# A nanobody at the strands and helix of a bacterial dodecin

A site built from β-strands and a helix poses a mixed chemical problem. Backbone groups need aligned hydrogen-bond partners, nonpolar surfaces need a matching shape, and charged side chains must be compensated for any water they lose. Here a nanobody (VHH) meets such a site on a bacterial dodecin domain-containing protein.

Target sequence: MTIARVTEISATSPDSFDDAAKQGIERASKTLRGIKSAWIKDQNVMVEDGKITEFKVNLSVTFVLDD

Starting nanobody: DVQLVESGGGLVQAGGSLRVSCAASGRTSSILTMGWFRQAPGKEREFVAAIKWSDGSTYYADSVKGRFTISRDSAKNTVYLQMNSLKPEDTAVYYCAAAKFSHTGGQYPEDEFDYWGQGTQVTVSS

This is the structural model for those sequences.
């Protein structure tokens, strides 16, 4: 039986939004099998002294449950 | 680039209470989740509690629900674990952990966490 489900994750990176998303999906895959896609819900940056210090992404991850 | 320092461990009688603390320093804006793990002699390290930094949502292992409370002081980048109704089985080294990741699920494997403290010993005597 194949059921598609959605869950939300967040991740940060000091380098870029791309890296934050990559790291987030890699981490999520340790407990979620069958990740097929992710929708980027939003992106945020943390700022200190006029400089971006962290990149944060919030993802809606679609995964498939297999029996 | 993130350092975690635990404090507050010690010896306590069964049925007693103890609070441990963990202060984070360094690049603390990267942290999305903080939590506590523990390791008893001869056992694998196990999850105790977690708190999401954004909204303060908390999660607990079944073995501690109703007895332990995780909380935070965001102004001090500090998390606390209040442990009530302590049992000899709670004897362990308690580790603070922090992650650059958060999720809506209730499972917190060790490898989800990026930063770890040195641990603080909690001993519950009968």
């Amino acid at each position: 039986m194949t059921i598609a489900r959605v869950t939300e994750i967040s991740a940060t990176s000091p380098d870029s939004f791309d890296d934050a998303a990559k790291q987030g999906i890699e981490r999520a895959s340790k407990t979620l099998r069958g990740i097929k896609s992710a929708w980027i819900k939003d992106q945020n940056v943390m700022v200190e002294d006029g400089k971006i210090t962290e990149f944060k992404v919030n993802l809606s991850v679609t995964f498939v449950l297999d029996d | 680039d993130v350092q975690l320092v635990e404090s507050g461990g010690g010896l306590v009688q069964a049925g007693g209470s103890l609070r441990v603390s963990c202060a984070a320093s360094g690049r603390t804006s990267s942290i999305l989740t903080m939590g506590w793990f523990r390791q008893a002699p001869g056992k694998e390290r196990e999850f105790v509690a977690a708190i999401k930094w954004s909204d303060g949502s908390t999660y607990y292992a079944d073995s501690v629900k109703g007895r332990f409370t995780i909380s935070r002081d965001s102004a001090k980048n500090t998390v606390y674990l209040q442990m009530n109704s302590l049992k000899p089985e709670d004897t362990a080294v308690y580790y603070c952990a922090a992650a650059k990741f958060s999720h809506t699920g209730g499972q917190y494997p060790e490898d989800e966490f990026d930063y770890w403290g040195q641990g603080t010993q909690v001993t519950v005597s009968s």

All structures and binding effects described here are inferred by computation, not observed. Residues are numbered sequentially along each chain, without an antibody numbering scheme. Every substitution is in the binder, and each candidate is made from and compared with the baseline, the best design so far.

## Nonpolar side chains of CDR1 and CDR3

Once L32→W is introduced in CDR1, the predicted interaction weakens sharply. The binder's leucine lies against target strand residues S10, A11, T12 and K56. With tryptophan, no reliable bound arrangement emerges, perhaps because the indole is too large for this surface.

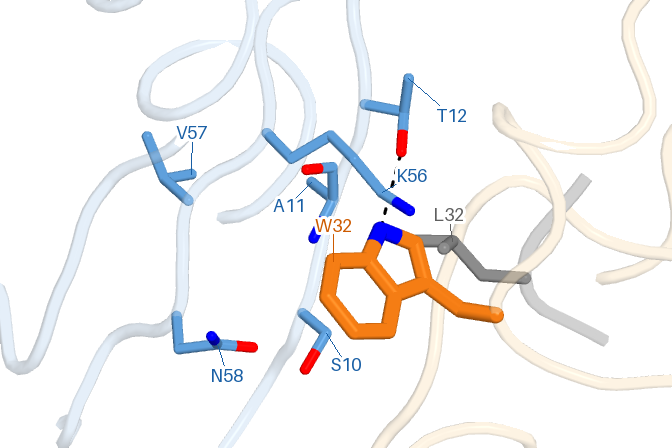
L32→W near target S10, A11, T12 and K56, with the old side chain gray, the new one orange and target residues blue. Throughout, dashed lines are the polar contacts of just the one model drawn; a bond that most other predictions lack is treated as absent in the text.

Predicted binding after L32→F also deteriorates severely. The leucine's contacts again give way to an uncertain placement, suggesting that even a smaller ring fits poorly where a branched aliphatic group sits.

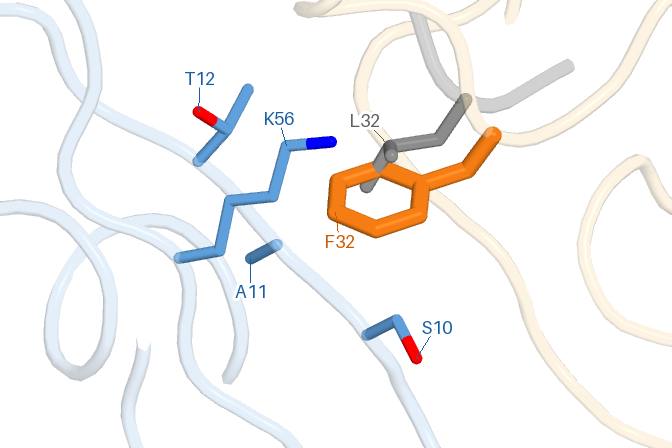
L32→F beside target S10, A11, T12 and K56.

When it comes to F101→V in CDR3, modelled binding gets much worse. The phenyl ring spans target I9 on a strand and G24, R27 and A28 on the helix, where glycine and alanine leave room for it. Valine probably cannot fill that space, and the complex becomes ill-defined.

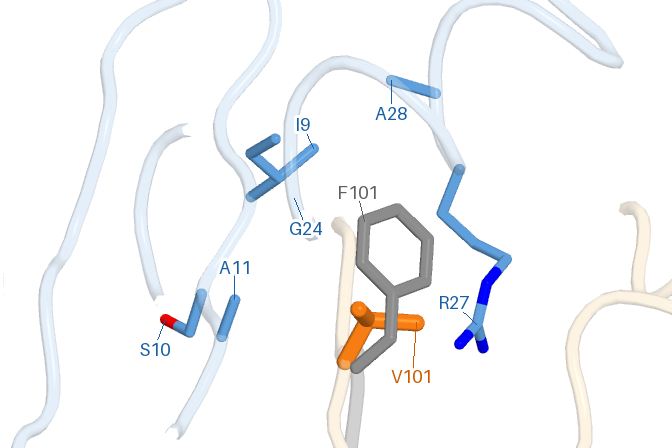
F101→V among target I9, G24, R27 and A28.

## CDR3 and the surrounding polar surface

Introduced into CDR3, Y108→L is a predicted setback. Neither side chain touches the target consistently, while binder H103 gains contact with target I9 and binder T104 a hydrogen bond to the target's E8 backbone. These contacts do not explain the loss.

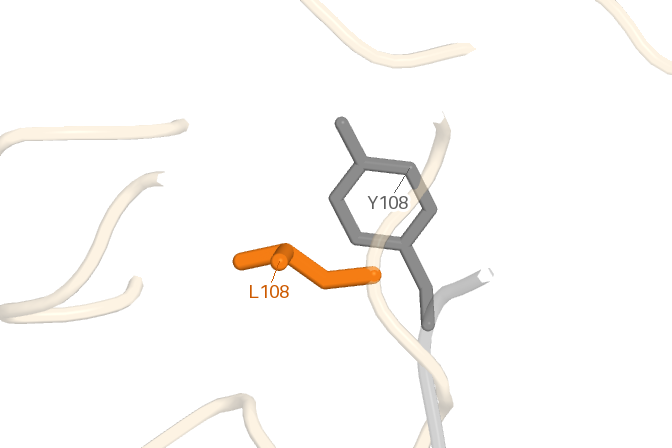
Y108→L, with no target residue near enough to be drawn.

Should T104→G/D111→H be made, recognition is expected to continue essentially unaltered. Glycine gives up threonine's hydrogen bond to target T7 but still pairs with the backbone of target E8. Histidine rests against target K30 without the aspartate's salt bridge or backbone hydrogen bond. These bonds seem dispensable, although opposing effects could cancel. The baseline stands.

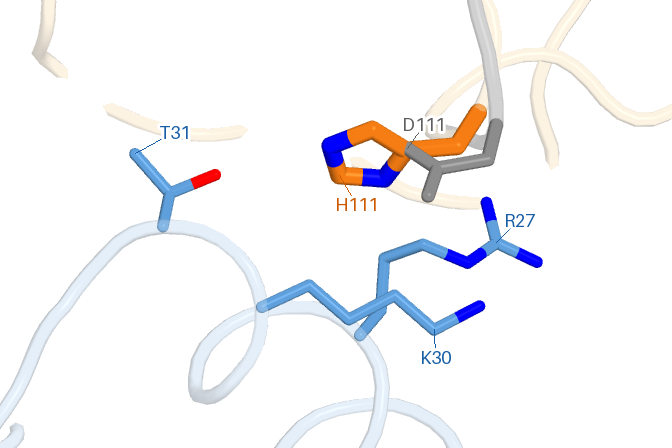
D111→H near target R27, K30 and T31.

If K100→Y is applied to CDR3, predicted binding goes down. The backbone pairing with target T12 survives and tyrosine adds a hydrogen bond to target R27, but binder S30 loses contact with target E54. The new bond evidently fails to offset some cost, possibly the ring's bulk or the missing positive charge.

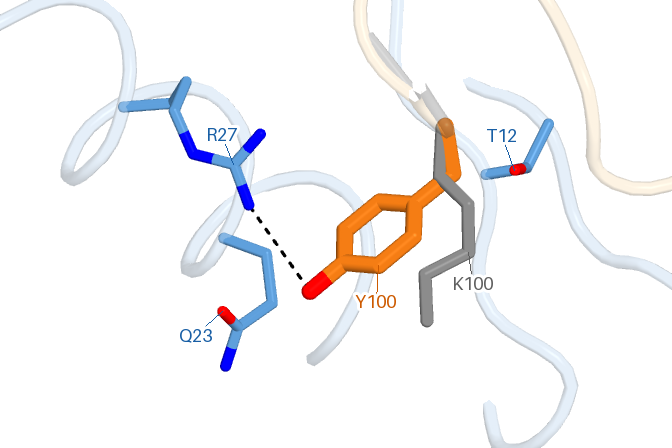
K100→Y near target T12, Q23 and R27.

Once R27→S/K100→Y is introduced, the modelled interaction weakens drastically. The binder's R27, in CDR1, ordinarily touches target P14, hydrogen-bonds to the T53 backbone and forms a salt bridge with E54. The candidate has no dependable bound position. Since K100→Y alone costs less, losing the arginine probably adds to the damage.

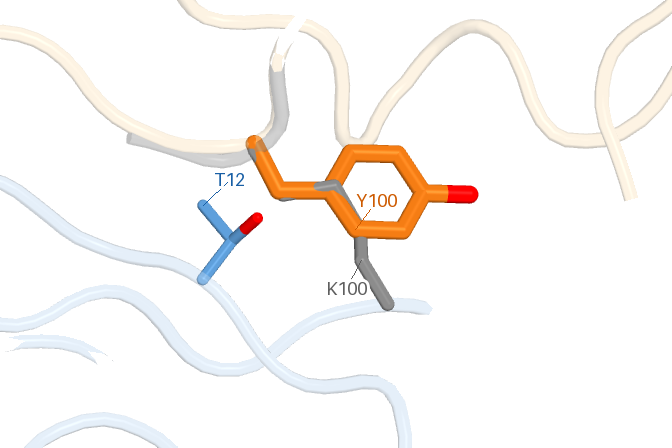
The K100→Y part of the pair, beside target T12.

Predicted binding after T104→Y/D114→I deteriorates. Tyrosine lies against target E8 but loses threonine's hydrogen bonds to T7 and E8, while isoleucine only grazes target R27, the aspartate's former salt-bridge partner. Binder D111 takes up that pairing, and binder E112 loses its backbone bond to the same arginine. Either substitution could be responsible.

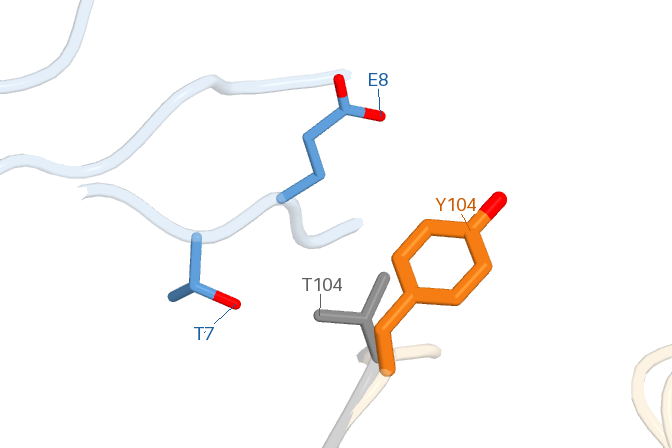
The T104→Y part of the pair, beside target T7 and E8.

With T104→D, computed binding gets better, and this candidate becomes the baseline. Aspartate keeps the backbone pairing with target E8, drops the hydrogen bond to target T7, and brings its negative charge close to that of E8. Such proximity should be unfavorable, so the contacts leave the gain unexplained.

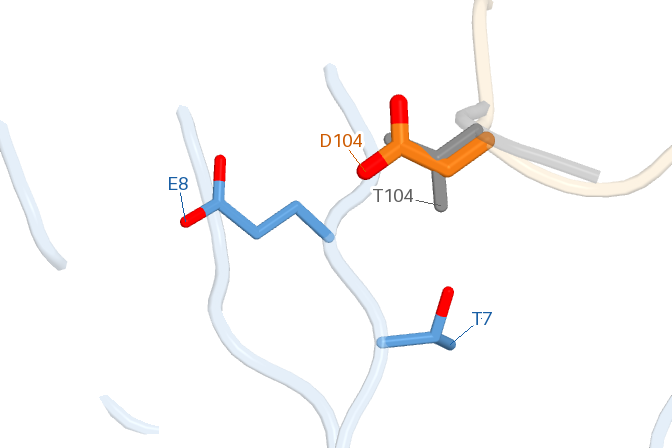
T104→D beside target T7 and E8.

Introduced into CDR3, E112→V is predicted to be neutral and is not retained. Valine preserves the packing and backbone hydrogen bond with target R27 and also reaches target K30, while binder H103 gains contact with target I9. A bond made through the backbone plausibly has little need of glutamate's charge.

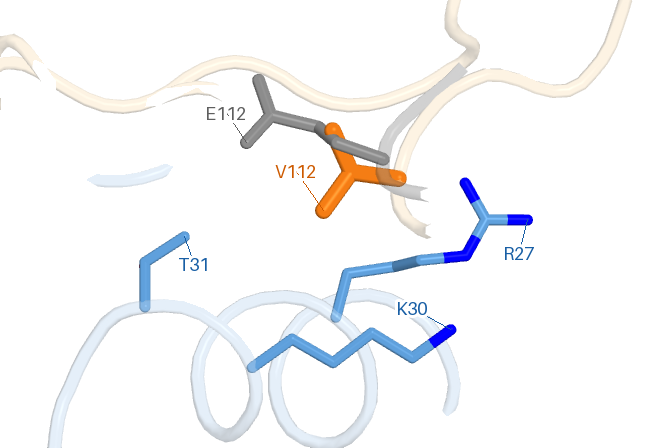
E112→V near target R27, K30 and T31.

## CDR1 at the acidic patch

Should R27→I be made in the binder, recognition is expected to deteriorate. Isoleucine merely brushes target E54 and can supply neither the salt bridge to it nor the hydrogen bond to the target's T53 backbone. As the serine candidate also hints, this position seems to need a long, positive hydrogen-bond donor.

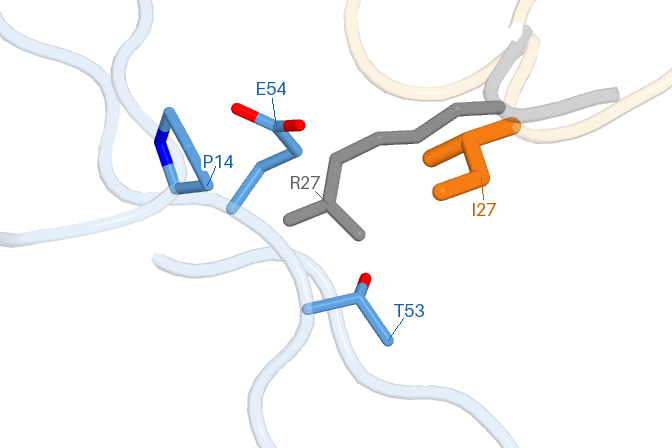
Binder R27→I near target P14, T53 and E54.

If S29→R/E112→T is applied, predicted binding goes up, and both substitutions enter the baseline. In CDR1, serine scarcely reaches target M46, T53 and E54, whereas arginine lies against M46 and E48, hydrogen-bonds to the V47 backbone and forms a salt bridge with E48. Threonine keeps glutamate's contacts with target R27, and binder H103 gains packing on target T7 and I9 and a hydrogen bond to T7. The arginine offers an attractive explanation, but neither substitution is tested alone.

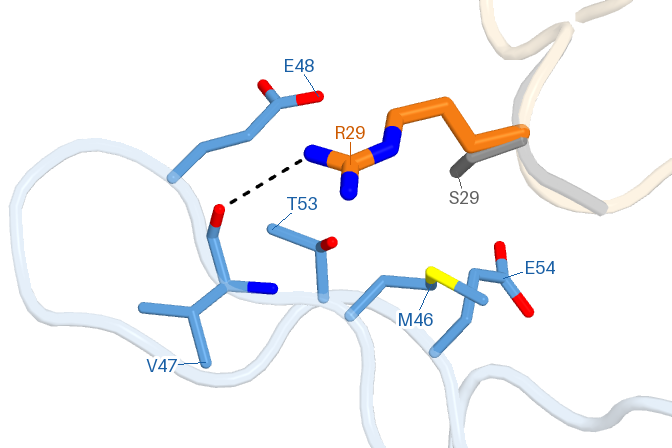
The S29→R part of the pair, near target M46, V47, E48, T53 and E54.

## Between strand and helix

Once H103→Q is introduced in CDR3, the predicted interaction strengthens, and the substitution is carried forward. Glutamine keeps histidine's packing on target I9 and L32 but trades its contacts with T7 for a hydrogen bond to helix residue T31. Binder D104 gains a backbone bond to target T7, while binder Q107 leaves target T31. The flexible amide may bridge strand and helix more comfortably than a ring.

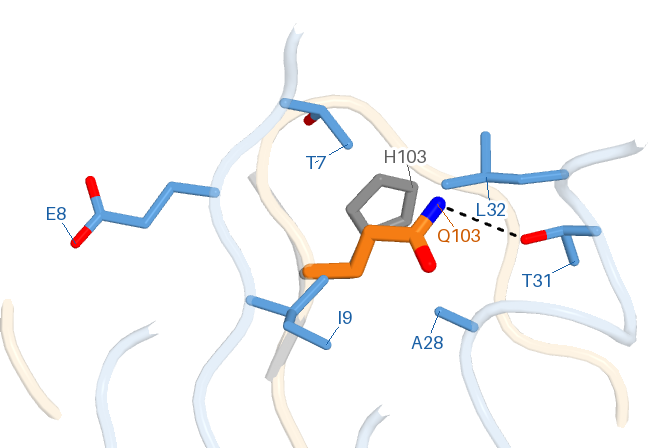
H103→Q among target T7, I9, T31 and L32.

Modelled binding after F101→L deteriorates greatly. Leucine holds target I9 but loses helix residues G24, R27 and A28. Binder D104 also loses its bond to target T7, and binder T112 its packing on target R27. Together with valine, this suggests that hydrophobicity is insufficient without the ring's reach and flat face.

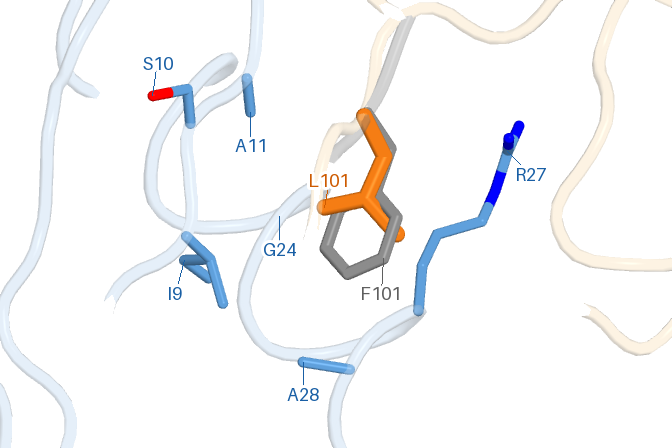
F101→L among target I9, G24, R27 and A28.

## Around the target's R27 and K56

As for K100→R/F113→Y in CDR3, predicted binding stays about where it is, and so does the baseline. Arginine preserves lysine's charge and its backbone pairing with target T12. Tyrosine loses phenylalanine's marginal contact with target R27, and binder D104 its bond to target T7. Both substitutions are conservative, which may account for the tolerance.

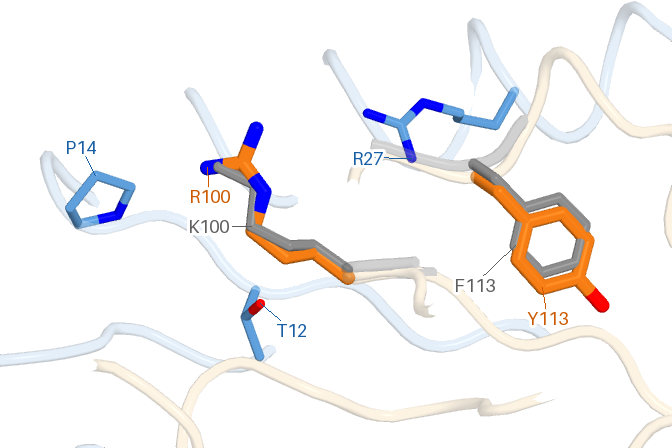
K100→R/F113→Y near target T12, P14 and R27.

Introduced into CDR3, A99→S is computed to be neutral and is left out. Alanine has no persistent target contact, whereas serine hydrogen-bonds to target R27. The bond may only replace what water already provides.

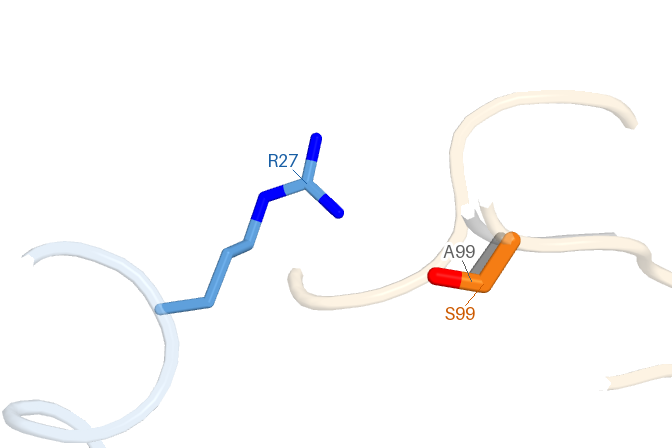
A99→S beside target R27.

Should L32→D be made in the binder, recognition is expected to deteriorate severely. Leucine's packing on the strands is replaced by a hydrogen bond to target S10 and a salt bridge with target K56. The surroundings shift too: binder R27 pairs with target E48, and binder S30 and K100 with target E54. Meanwhile binder R27, R29 and S30 lose contacts with target T53, M46 and T12, respectively. The new polar bonds apparently cannot replace a well-fitted nonpolar group.

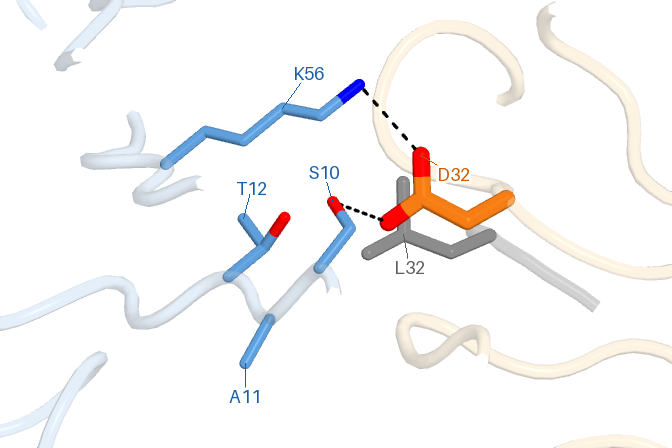
Binder L32→D beside target S10, A11, T12 and K56.

If D114→F is applied to CDR3, predicted binding goes down steeply. The salt bridge to target R27 disappears, and phenylalanine finds no lasting contact in exchange. This agrees with the earlier isoleucine candidate and suggests that the position needs its negative charge.

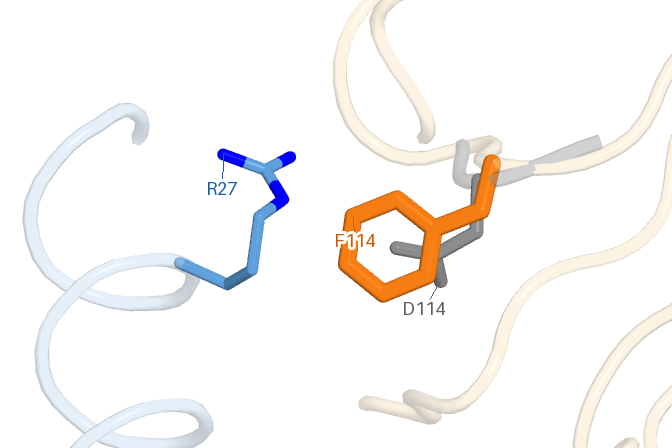
D114→F beside target R27.

## The assembled interface

The best design carries S29→R/H103→Q/T104→D/E112→T. It has a confidently modelled interface and is predicted to bind far better than the starting nanobody.

Final nanobody: DVQLVESGGGLVQAGGSLRVSCAASGRTRSILTMGWFRQAPGKEREFVAAIKWSDGSTYYADSVKGRFTISRDSAKNTVYLQMNSLKPEDTAVYYCAAAKFSQDGGQYPEDTFDYWGQGTQVTVSS

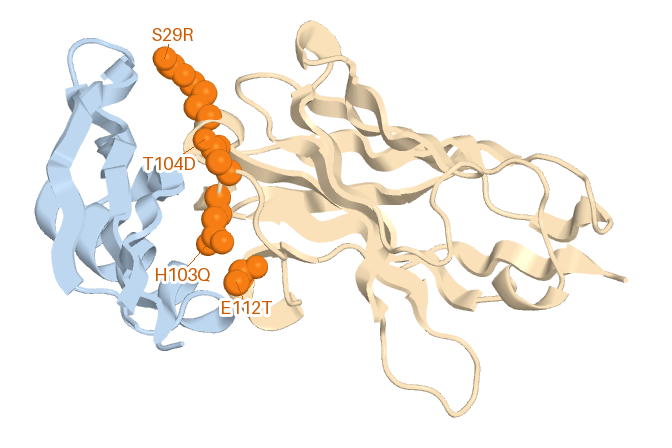
The whole final complex, with the target pale blue, the binder pale orange and the side chains that differ from the start as orange spheres.

For this target, the predictions favor two well-fitted nonpolar anchors: binder L32 on the strand surface and binder F101 between strand and helix. Alongside them, the backbones of binder K100, S102 and D104 pair with target T12, S10 and E8. Glutamine is preferred to histidine at binder position 103, and aspartate to threonine at 104, the latter for unclear reasons.

The predictions also favor complementary charges, with binder R27 facing target E54 and binder D114 facing target R27. Binder R29 facing target E48 probably helps as well, while binder position 112 accepts varied side chains.

They disfavor aromatic or acidic residues at binder position 32, smaller aliphatic groups at 101, tyrosine at 100, leucine at 108, and nonpolar replacements at 27 or 114. An extra hydrogen bond or salt bridge does not ensure better predicted binding, especially when it displaces good packing.